Q: An arginine on one helix of my target meets side chains from the nanobody's CDR1, CDR3 and framework. What does the site around it want from a binder?

The target is a nucleotidyltransferase domain-containing protein from Bacteroidales: MKYGLSDIELNKLREFYARYEDIEEVILYGSRAKGNHKPFSDVDISLVGANLTRSRLNQIAFAIDDLLLPYQFDLSIFHKLTNMELVDHIRRVGISIFCKDCSQPPA

The starting nanobody is: QWQLVESGGGLVQAGGSLRLSCTASGFGFRILYMGWYRQTAGNEREWVAFIISGDNINYADSVKGRFTISRDNAKNTVYLQMNSLKPEDTAVYYCAAFVARGLRQSWGQGTPVTVSS

Backbone model:
Amino acid sequence: MKYGLSDIELNKLREFYARYEDIEEVILYGSRAKGNHKPFSDVDISLVGANLTRSRLNQIAFAIDDLLLPYQFDLSIFHKLTNMELVDHIRRVGISIFCKDCSQPPA
Amino acid sequence: QWQLVESGGGLVQAGGSLRLSCTASGFGFRILYMGWYRQTAGNEREWVAFIISGDNINYADSVKGRFTISRDNAKNTVYLQMNSLKPEDTAVYYCAAFVARGLRQSWGQGTPVTVSS
Repeated sequence: MKYGLSDIELNKLREFYARYEDIEEVILYGSRAKGNHKPFSDVDISLVGANLTRSRLNQIAFAIDDLLLPYQFDLSIFHKLTNMELVDHIRRVGISIFCKDCSQPPA
Repeated sequence: QWQLVESGGGLVQAGGSLRLSCTASGFGFRILYMGWYRQTAGNEREWVAFIISGDNINYADSVKGRFTISRDNAKNTVYLQMNSLKPEDTAVYYCAAFVARGLRQSWGQGTPVTVSS
């Protein structure tokens, strides 16, 4: 159990994110990343990807509901965030839960 | 490895201007944002200005209207134009980059800015 999510749930989410070529990385933040969440607290997610759009975010939000997980997902696009306090919070506590090619070195 | 190199700090009279620059080199990972923090003696670093994309620029309330952040992609350089400087702007200014692939904060060495009254 990590971040209040089972290993099965985490793997299900990682397989879900892998379906979208424009998702480069997924950042968990908020209470689940800090370790002080309540049961069924929202899952706060910021998506990294230069080509992500509002339309794509809406598609992802609808599709994630179809996984029938017992959580509410709060999804955002990282490069569209305008709240500096939130960006700094993500810097301080954010956890990468999915990363395309994260294990590969540059070049 | 990757480096952030700041320049442009110094001593200036209140009401004056300085332009800080920060050049990034050696990055093999995508930079998620670049920006500036500052630190006064005895305090934690505080954010000043971020540029996350060309259209997503954000400022701390204390510097809005006086400071302008910009990027020159050809030079891999981010600038902080500081106008109408006040003694309370005295600090060490740090260039910062938040880097993908493991979510690491990279810092420059810091450039001191002193604003005298």

A: We can compare each variant with the baseline, meaning the best design so far. All structures and binding changes here are computed, not measured. Numbering runs sequentially along each chain and follows no antibody scheme.

Q: The first trial changes binder Gly28 to Pro and Phe29 to Arg in CDR1. Phe29 rests on target Pro106, which Gly28 only grazes. What does the pair do to the interaction?

A: It is predicted to loosen it, so the baseline stays. No reliable binding arrangement emerges. Stiffening the loop or losing the aromatic contact could be responsible.

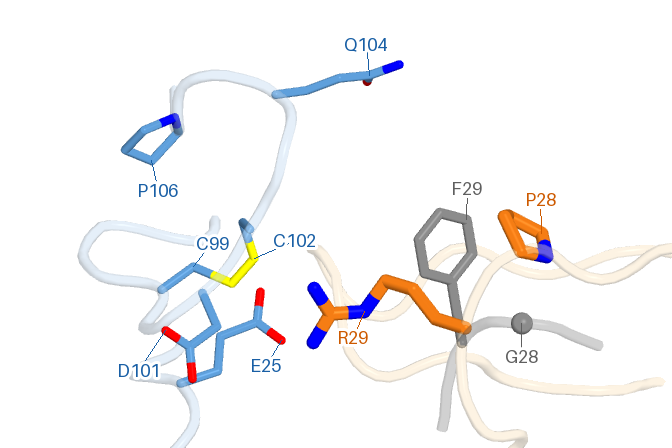
Gly28 to Pro and Phe29 to Arg near target Gln104 and Pro106, with old side chains gray, new ones orange and target residues blue. Here and below, any dashes link polar atoms that lie close in one sampled model; only those that persist from model to model count as bonds in the text.

Q: Binder Ile52 in CDR2 lies against target Phe78, His79 and Val87. What's Ile52 to Ser likely to do to binding?

A: Likely diminish it, so Ile stays. The variant has no dependable modelled placement, but small, polar serine presumably covers this largely nonpolar patch poorly.

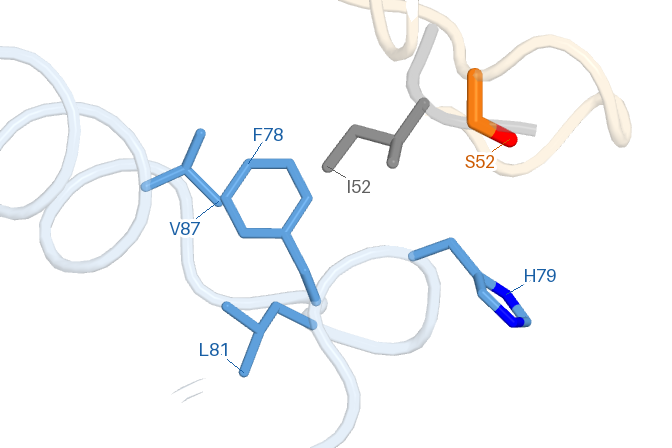
Ile52 to Ser, laid onto the baseline pose beside target Phe78, His79 and Val87.

Q: Binder Tyr59 in CDR2 has no consistent target contact. True or false: Tyr59 to Thr strengthens binding.

A: False; predicted binding is essentially unchanged. Threonine makes no lasting contact either, which probably explains it. The baseline keeps Tyr.

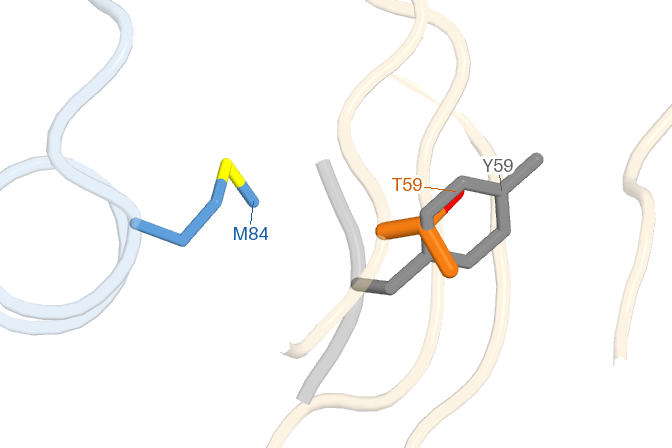
Tyr59 to Thr, shown with target Met84.

Q: Binder Tyr33 in CDR1 sits against target Phe78, Val87 and Arg91. Explain briefly how Tyr33 to Phe changes binding.

A: It boosts predicted binding and enters the baseline. The ring keeps the same partners, while binder Gln105 gains hydrogen bonds to target Arg91, including its backbone. Removing the hydroxyl may spare the cost of burying a polar group and let the neighbors settle.

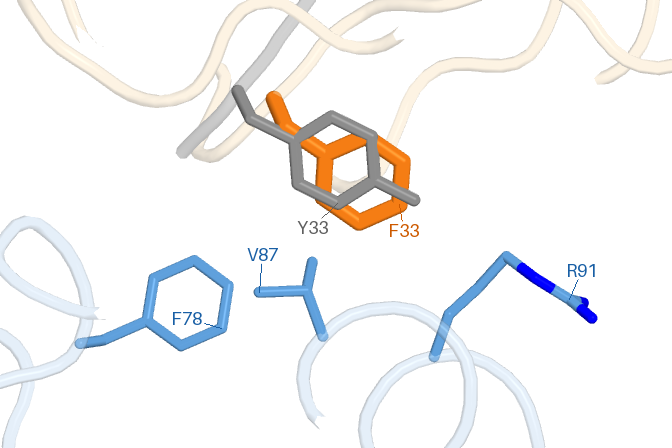
Tyr33 to Phe among target Phe78, Val87 and Arg91.

Q: Binder Asn58 in CDR2 touches target Met84. In CDR3, Arg101 meets target Cys99, Asp101 and Cys102, and its backbone hydrogen-bonds to target Glu25. Can I order Asn58 to Gln with Arg101 to Asn without losing binding?

A: Yes, binding is expected to improve, and both carry forward. The longer Gln58 reaches target Thr82 as well as Met84. Asn101 keeps the Glu25 bond and Cys102 contact, leaves Cys99, and hydrogen-bonds to the backbone of target Asp101. Either mutation could supply the gain.

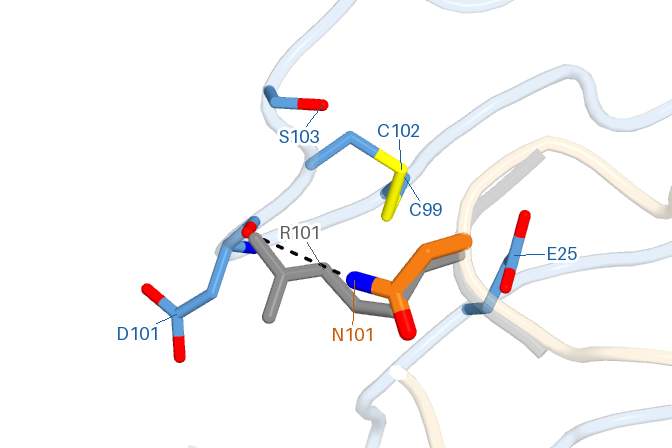
Arg101 to Asn near target Glu25, Cys99, Asp101 and Cys102.

Q: Binder Phe33 now rests on target Val87 and Arg91, and Asn101 has the contacts you just described. Say what Phe33 to Tyr with Asn101 to Tyr does to the interaction.

A: It loosens the modelled interaction greatly, and neither is kept. Tyr33 retains only Val87, and Tyr101 touches target Cys102 without the hydrogen bonds. Binder Tyr37 and Trp107 stop packing against Arg91, and binder Phe50 leaves Val87. Tyr33 already ranks below Phe, but its share of this loss is unclear.

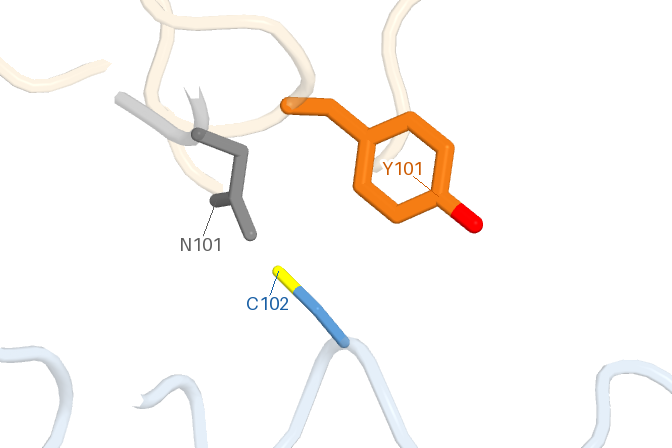
Asn101 to Tyr beside target Cys102, with the old binder laid onto the new pose.

Q: Binder Asn56 in CDR2 hydrogen-bonds to the backbone of target His79 and Leu81. What's Asn56 to Thr likely to do?

A: Diminish predicted binding, so Asn stays. Threonine lies against target Thr82 without those bonds, and binder Gln58 loses its Thr82 contact. A short hydroxyl side chain probably cannot span the backbone groups that the amide does.

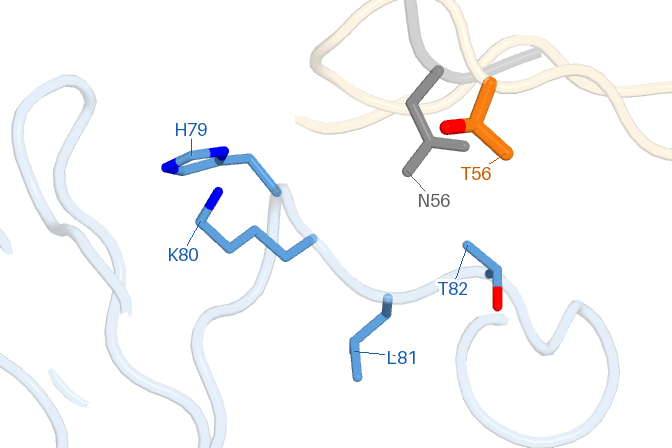
Asn56 to Thr beside target His79, Leu81 and Thr82.

Q: Binder Gln105 in CDR3 lies along target Arg91 and hydrogen-bonds to it, backbone included. True or false: Gln105 to Trp strengthens binding.

A: False; computed binding gets much weaker, and Gln remains. Tryptophan still touches Arg91 but loses the bonds. Binder Phe33 gains target Phe78, while binder Phe50 loses target Val87. Bulk seems a poor substitute for polar pairing here.

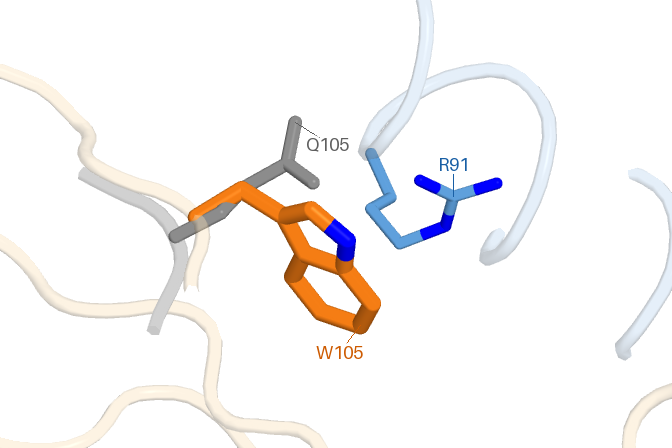
Gln105 to Trp beside target Arg91.

Q: Binder Ile52 contacts target Phe78 and Val87, and the backbone of Gly102 in CDR3 bonds to target Glu25. How does Ile52 to Tyr with Gly102 to Arg change binding?

A: It erodes predicted binding severely, and the baseline stands. There is no trustworthy pose to inspect. Both mutations add bulk, so crowding at either position is plausible.

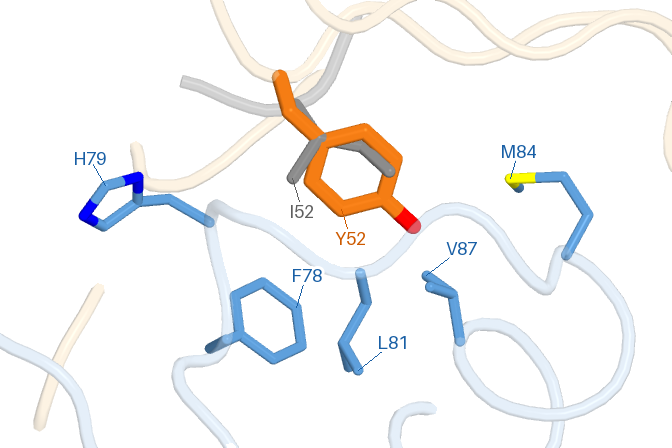
Ile52 to Tyr, laid onto the baseline pose near target Phe78, His79 and Val87.

Q: Given binder Asn56's bonds to the target backbone at His79 and Leu81, can I order Asn56 to Glu without worrying?

A: No, binding is predicted to drop, so Asn stays. Glutamate loses those bonds and just brushes target Thr82. The pose shifts, rearranging the contacts of binder Phe33, Phe50 and Ile52. A likely cause is that this longer, charged side chain cannot donate hydrogen bonds.

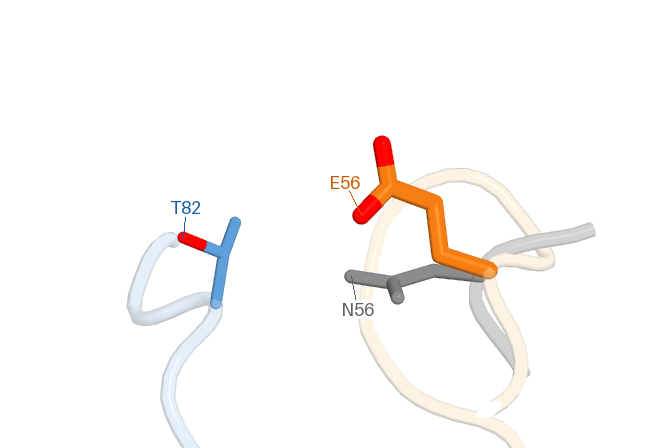
Asn56 to Glu near target Thr82, with the old binder laid onto the new pose.

Q: Binder Phe33 touches target Val87 and Arg91, and binder Gln58 touches target Thr82 and Met84. Say what Phe33 to Val with Gln58 to Asp does.

A: It sharply loosens the predicted interaction, and neither carries forward. Val33 touches only target Phe78, Asp58 keeps only Met84, and binder Asn101 loses its bond to target Glu25. Both side chains may be too short, though their effects cannot be separated.

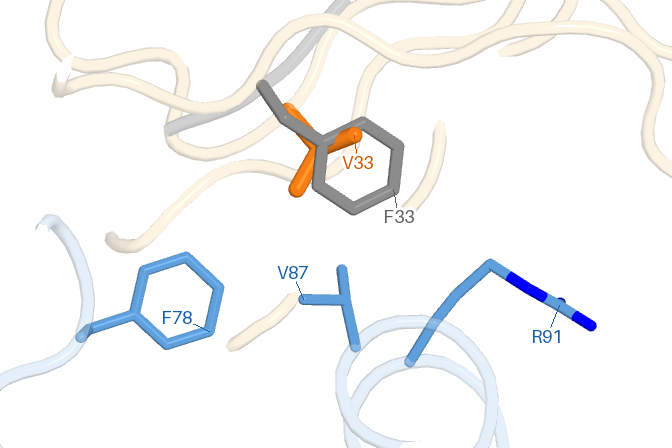
Phe33 to Val with target Phe78, Val87 and Arg91.

Q: What's binder Asn56 to Phe likely to do, putting a ring where the amide bonds to target His79 and Leu81?

A: It is expected to diminish binding and is set aside. The ring leans on target Thr82, while binder Gln58 loses that residue and binder Ile52 loses target Phe78. Thr, Glu and Phe all forfeit the backbone bonds, suggesting a shared cause.

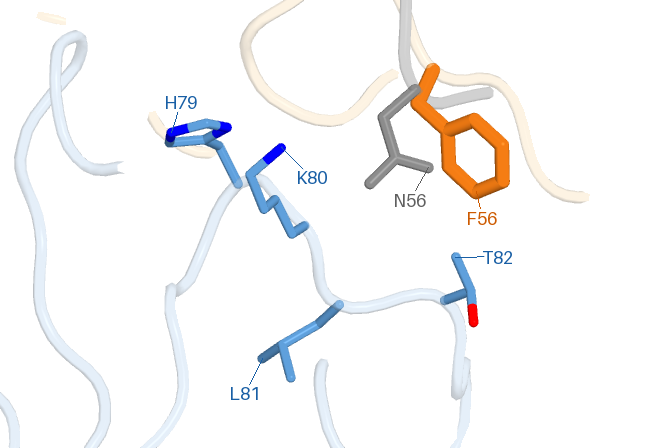
Asn56 to Phe beside target His79, Leu81 and Thr82.

Q: Binder Phe98 in CDR3 nestles against target Phe78, Ile90 and Arg91. True or false: Phe98 to Arg strengthens binding.

A: False; predicted binding gets far weaker, with no credible placement, so Phe stays. Arginine would put positive charge in a hydrophobic spot beside target Arg91, which is probably costly.

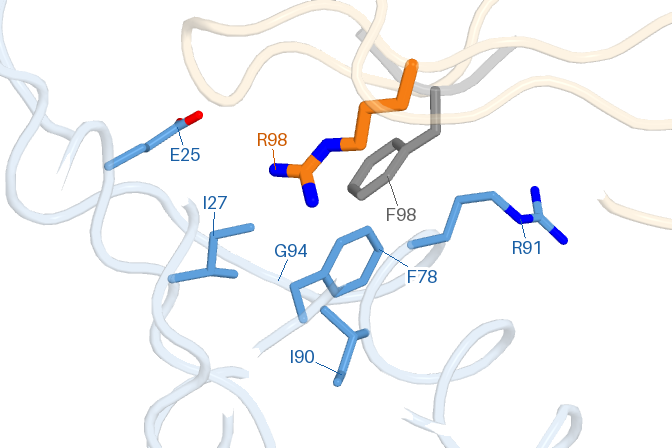
Phe98 to Arg among target Phe78, Ile90 and Arg91.

Q: Binder Gly102 bonds through its backbone to target Glu25. Explain how Gly102 to Arg alone changes binding.

A: It erodes computed binding heavily and leaves the pose uncertain, so Gly stays. The loop may need glycine's small size or unusual backbone angles. This mutation could account for the earlier loss alongside Ile52 to Tyr, leaving that tyrosine's own effect unknown.

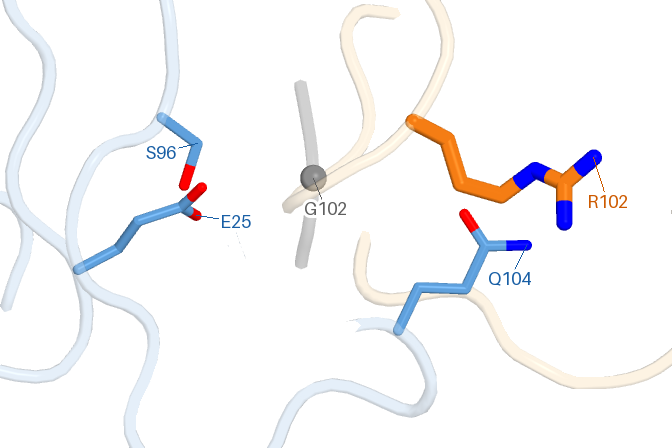
Gly102 to Arg near target Glu25, Ser96 and Gln104.

Q: Binder Asn101 bonds to target Glu25 and Asp101 and touches Cys102. Can I order Asn101 to Ile without losing binding?

A: No, modelled binding drops, and Asn remains. Isoleucine preserves the Glu25 bond and Cys102 contact but loses the bond to Asp101's backbone. A branched, nonpolar side chain may fit poorly near these acidic residues.

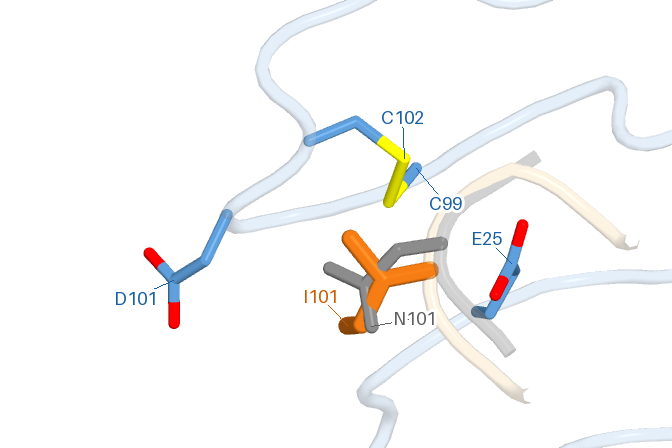
Asn101 to Ile near target Glu25, Asp101 and Cys102.

Q: Binder Gln58 meets target Thr82 and Met84, while Leu103 in CDR3 tucks against target Ile27, Gly94, Ile95 and Ser96. Say what Gln58 to Tyr with Leu103 to Gln does.

A: The pair greatly loosens the predicted interaction and is dropped. No clear pose results. Making the leucine's position polar may be costly, but the tyrosine could also contribute.

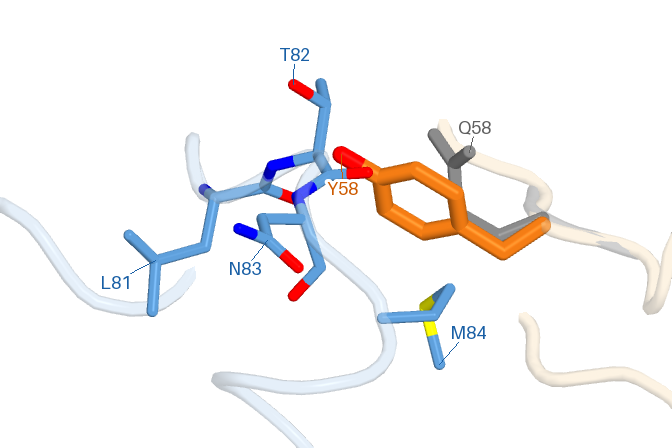
Gln58 to Tyr, laid onto the baseline pose near target Thr82 and Met84.

Q: Binder Leu32 in CDR1 rests on target Val48 and Phe78. What's Leu32 to Met likely to do?

A: Diminish binding, by prediction, so Leu stays. Methionine keeps Phe78 but misses Val48. Binder Phe33 gains Phe78, while binder Phe50 and Phe98 lose target Val87 and Ile90, respectively. Leucine's branched shape seems to fit better than a flexible chain.

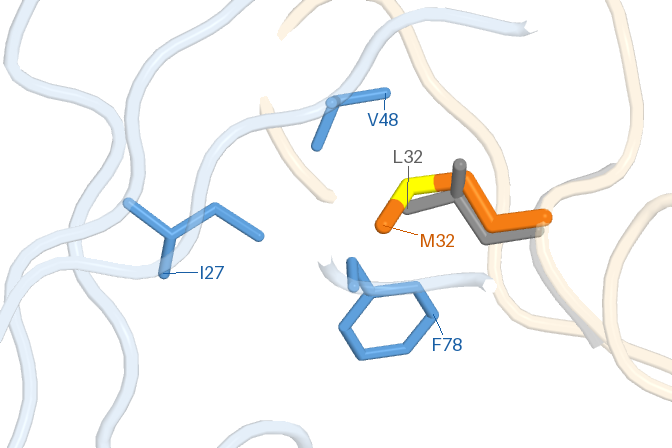
Leu32 to Met beside target Ile27, Val48 and Phe78.

Q: Binder Ser53 in CDR2 sits against target His79. True or false: Ser53 to Gly strengthens binding.

A: True, predicted binding improves, and Gly53 joins the baseline. It only skims His79. Binder Phe33 gains target Phe78, while binder Tyr37 and Ile52 lose packing against target Arg91 and Val87, respectively. These contacts don't explain the gain, though glycine might relax the loop.

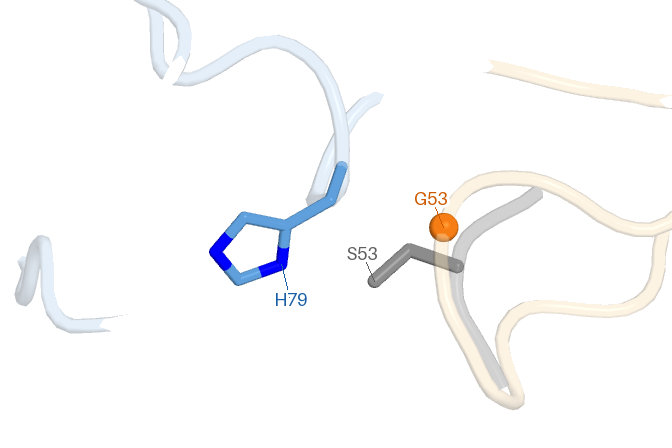
Ser53 to Gly beside target His79.

Q: In this baseline, binder Asn101 has its backbone bond to target Glu25 and touches target Cys102. How does Asn101 to Lys change binding?

A: It leaves predicted binding about as is, so Asn stays. Lysine keeps both contacts and adds target Cys99. The position seems to accept different polar side chains, even without a bond to target Asp101.

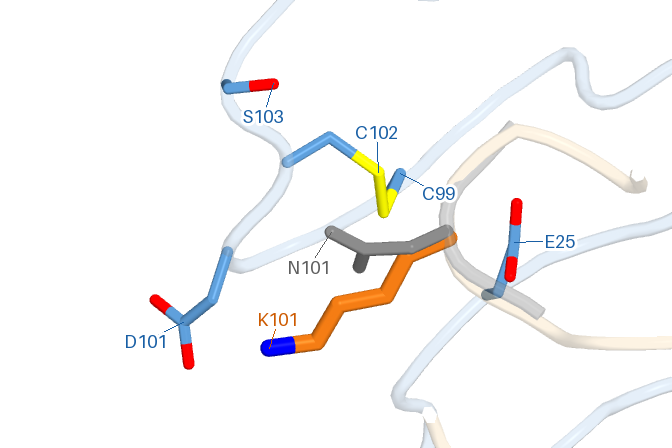
Asn101 to Lys near target Glu25, Cys99 and Cys102.

Q: Which design ranks best overall?

A: The one carrying Tyr33 to Phe, Ser53 to Gly, Asn58 to Gln and Arg101 to Asn. Its predicted binding is far better than the start's, and its interface is modelled with confidence.

Its sequence is: QWQLVESGGGLVQAGGSLRLSCTASGFGFRILFMGWYRQTAGNEREWVAFIIGGDNIQYADSVKGRFTISRDNAKNTVYLQMNSLKPEDTAVYYCAAFVANGLRQSWGQGTPVTVSS

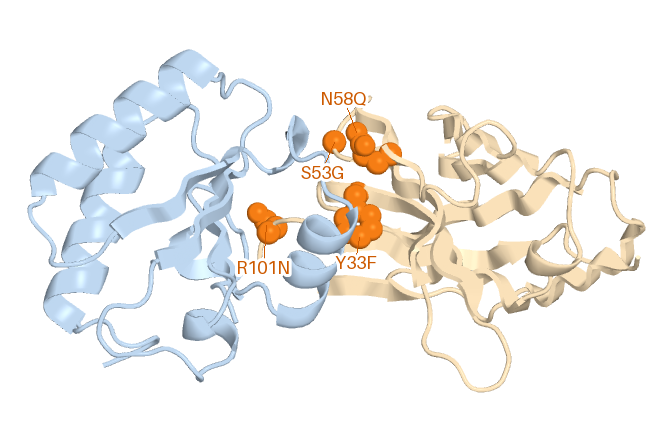
The whole final complex, with the target pale blue, the binder pale orange and side chains that differ from the start as orange spheres.

Q: So what does this target want from a binder?

A: The predictions favor a closely fitted hydrophobic center, with binder Leu32, Phe33, Ile52 and Phe98 gathered around target Phe78 and both rings reaching Arg91. Binder Trp47 and Phe50 cover target Met84, and binder Leu103 meets target Ile27 and Ile95, although no trial isolates their roles.

Around that center they favor amides: binder Asn56 for the target backbone at His79 and Leu81, and binder Gln105 for target Arg91. Binder Tyr37 adds hydrogen bonds to target Asp88 and Arg91, and binder Arg30 forms a salt bridge with target Glu24, though neither is varied. Glycine is preferred at binder positions 53 and 102, and a polar residue such as Asn or Lys at 101. Gln58 has support only as part of a pair.

The changes to avoid, by these predictions, are charge or small polar groups in the hydrophobic center, replacing the amides at 56 and 105, a nonpolar side chain at 101, and a large one at 102.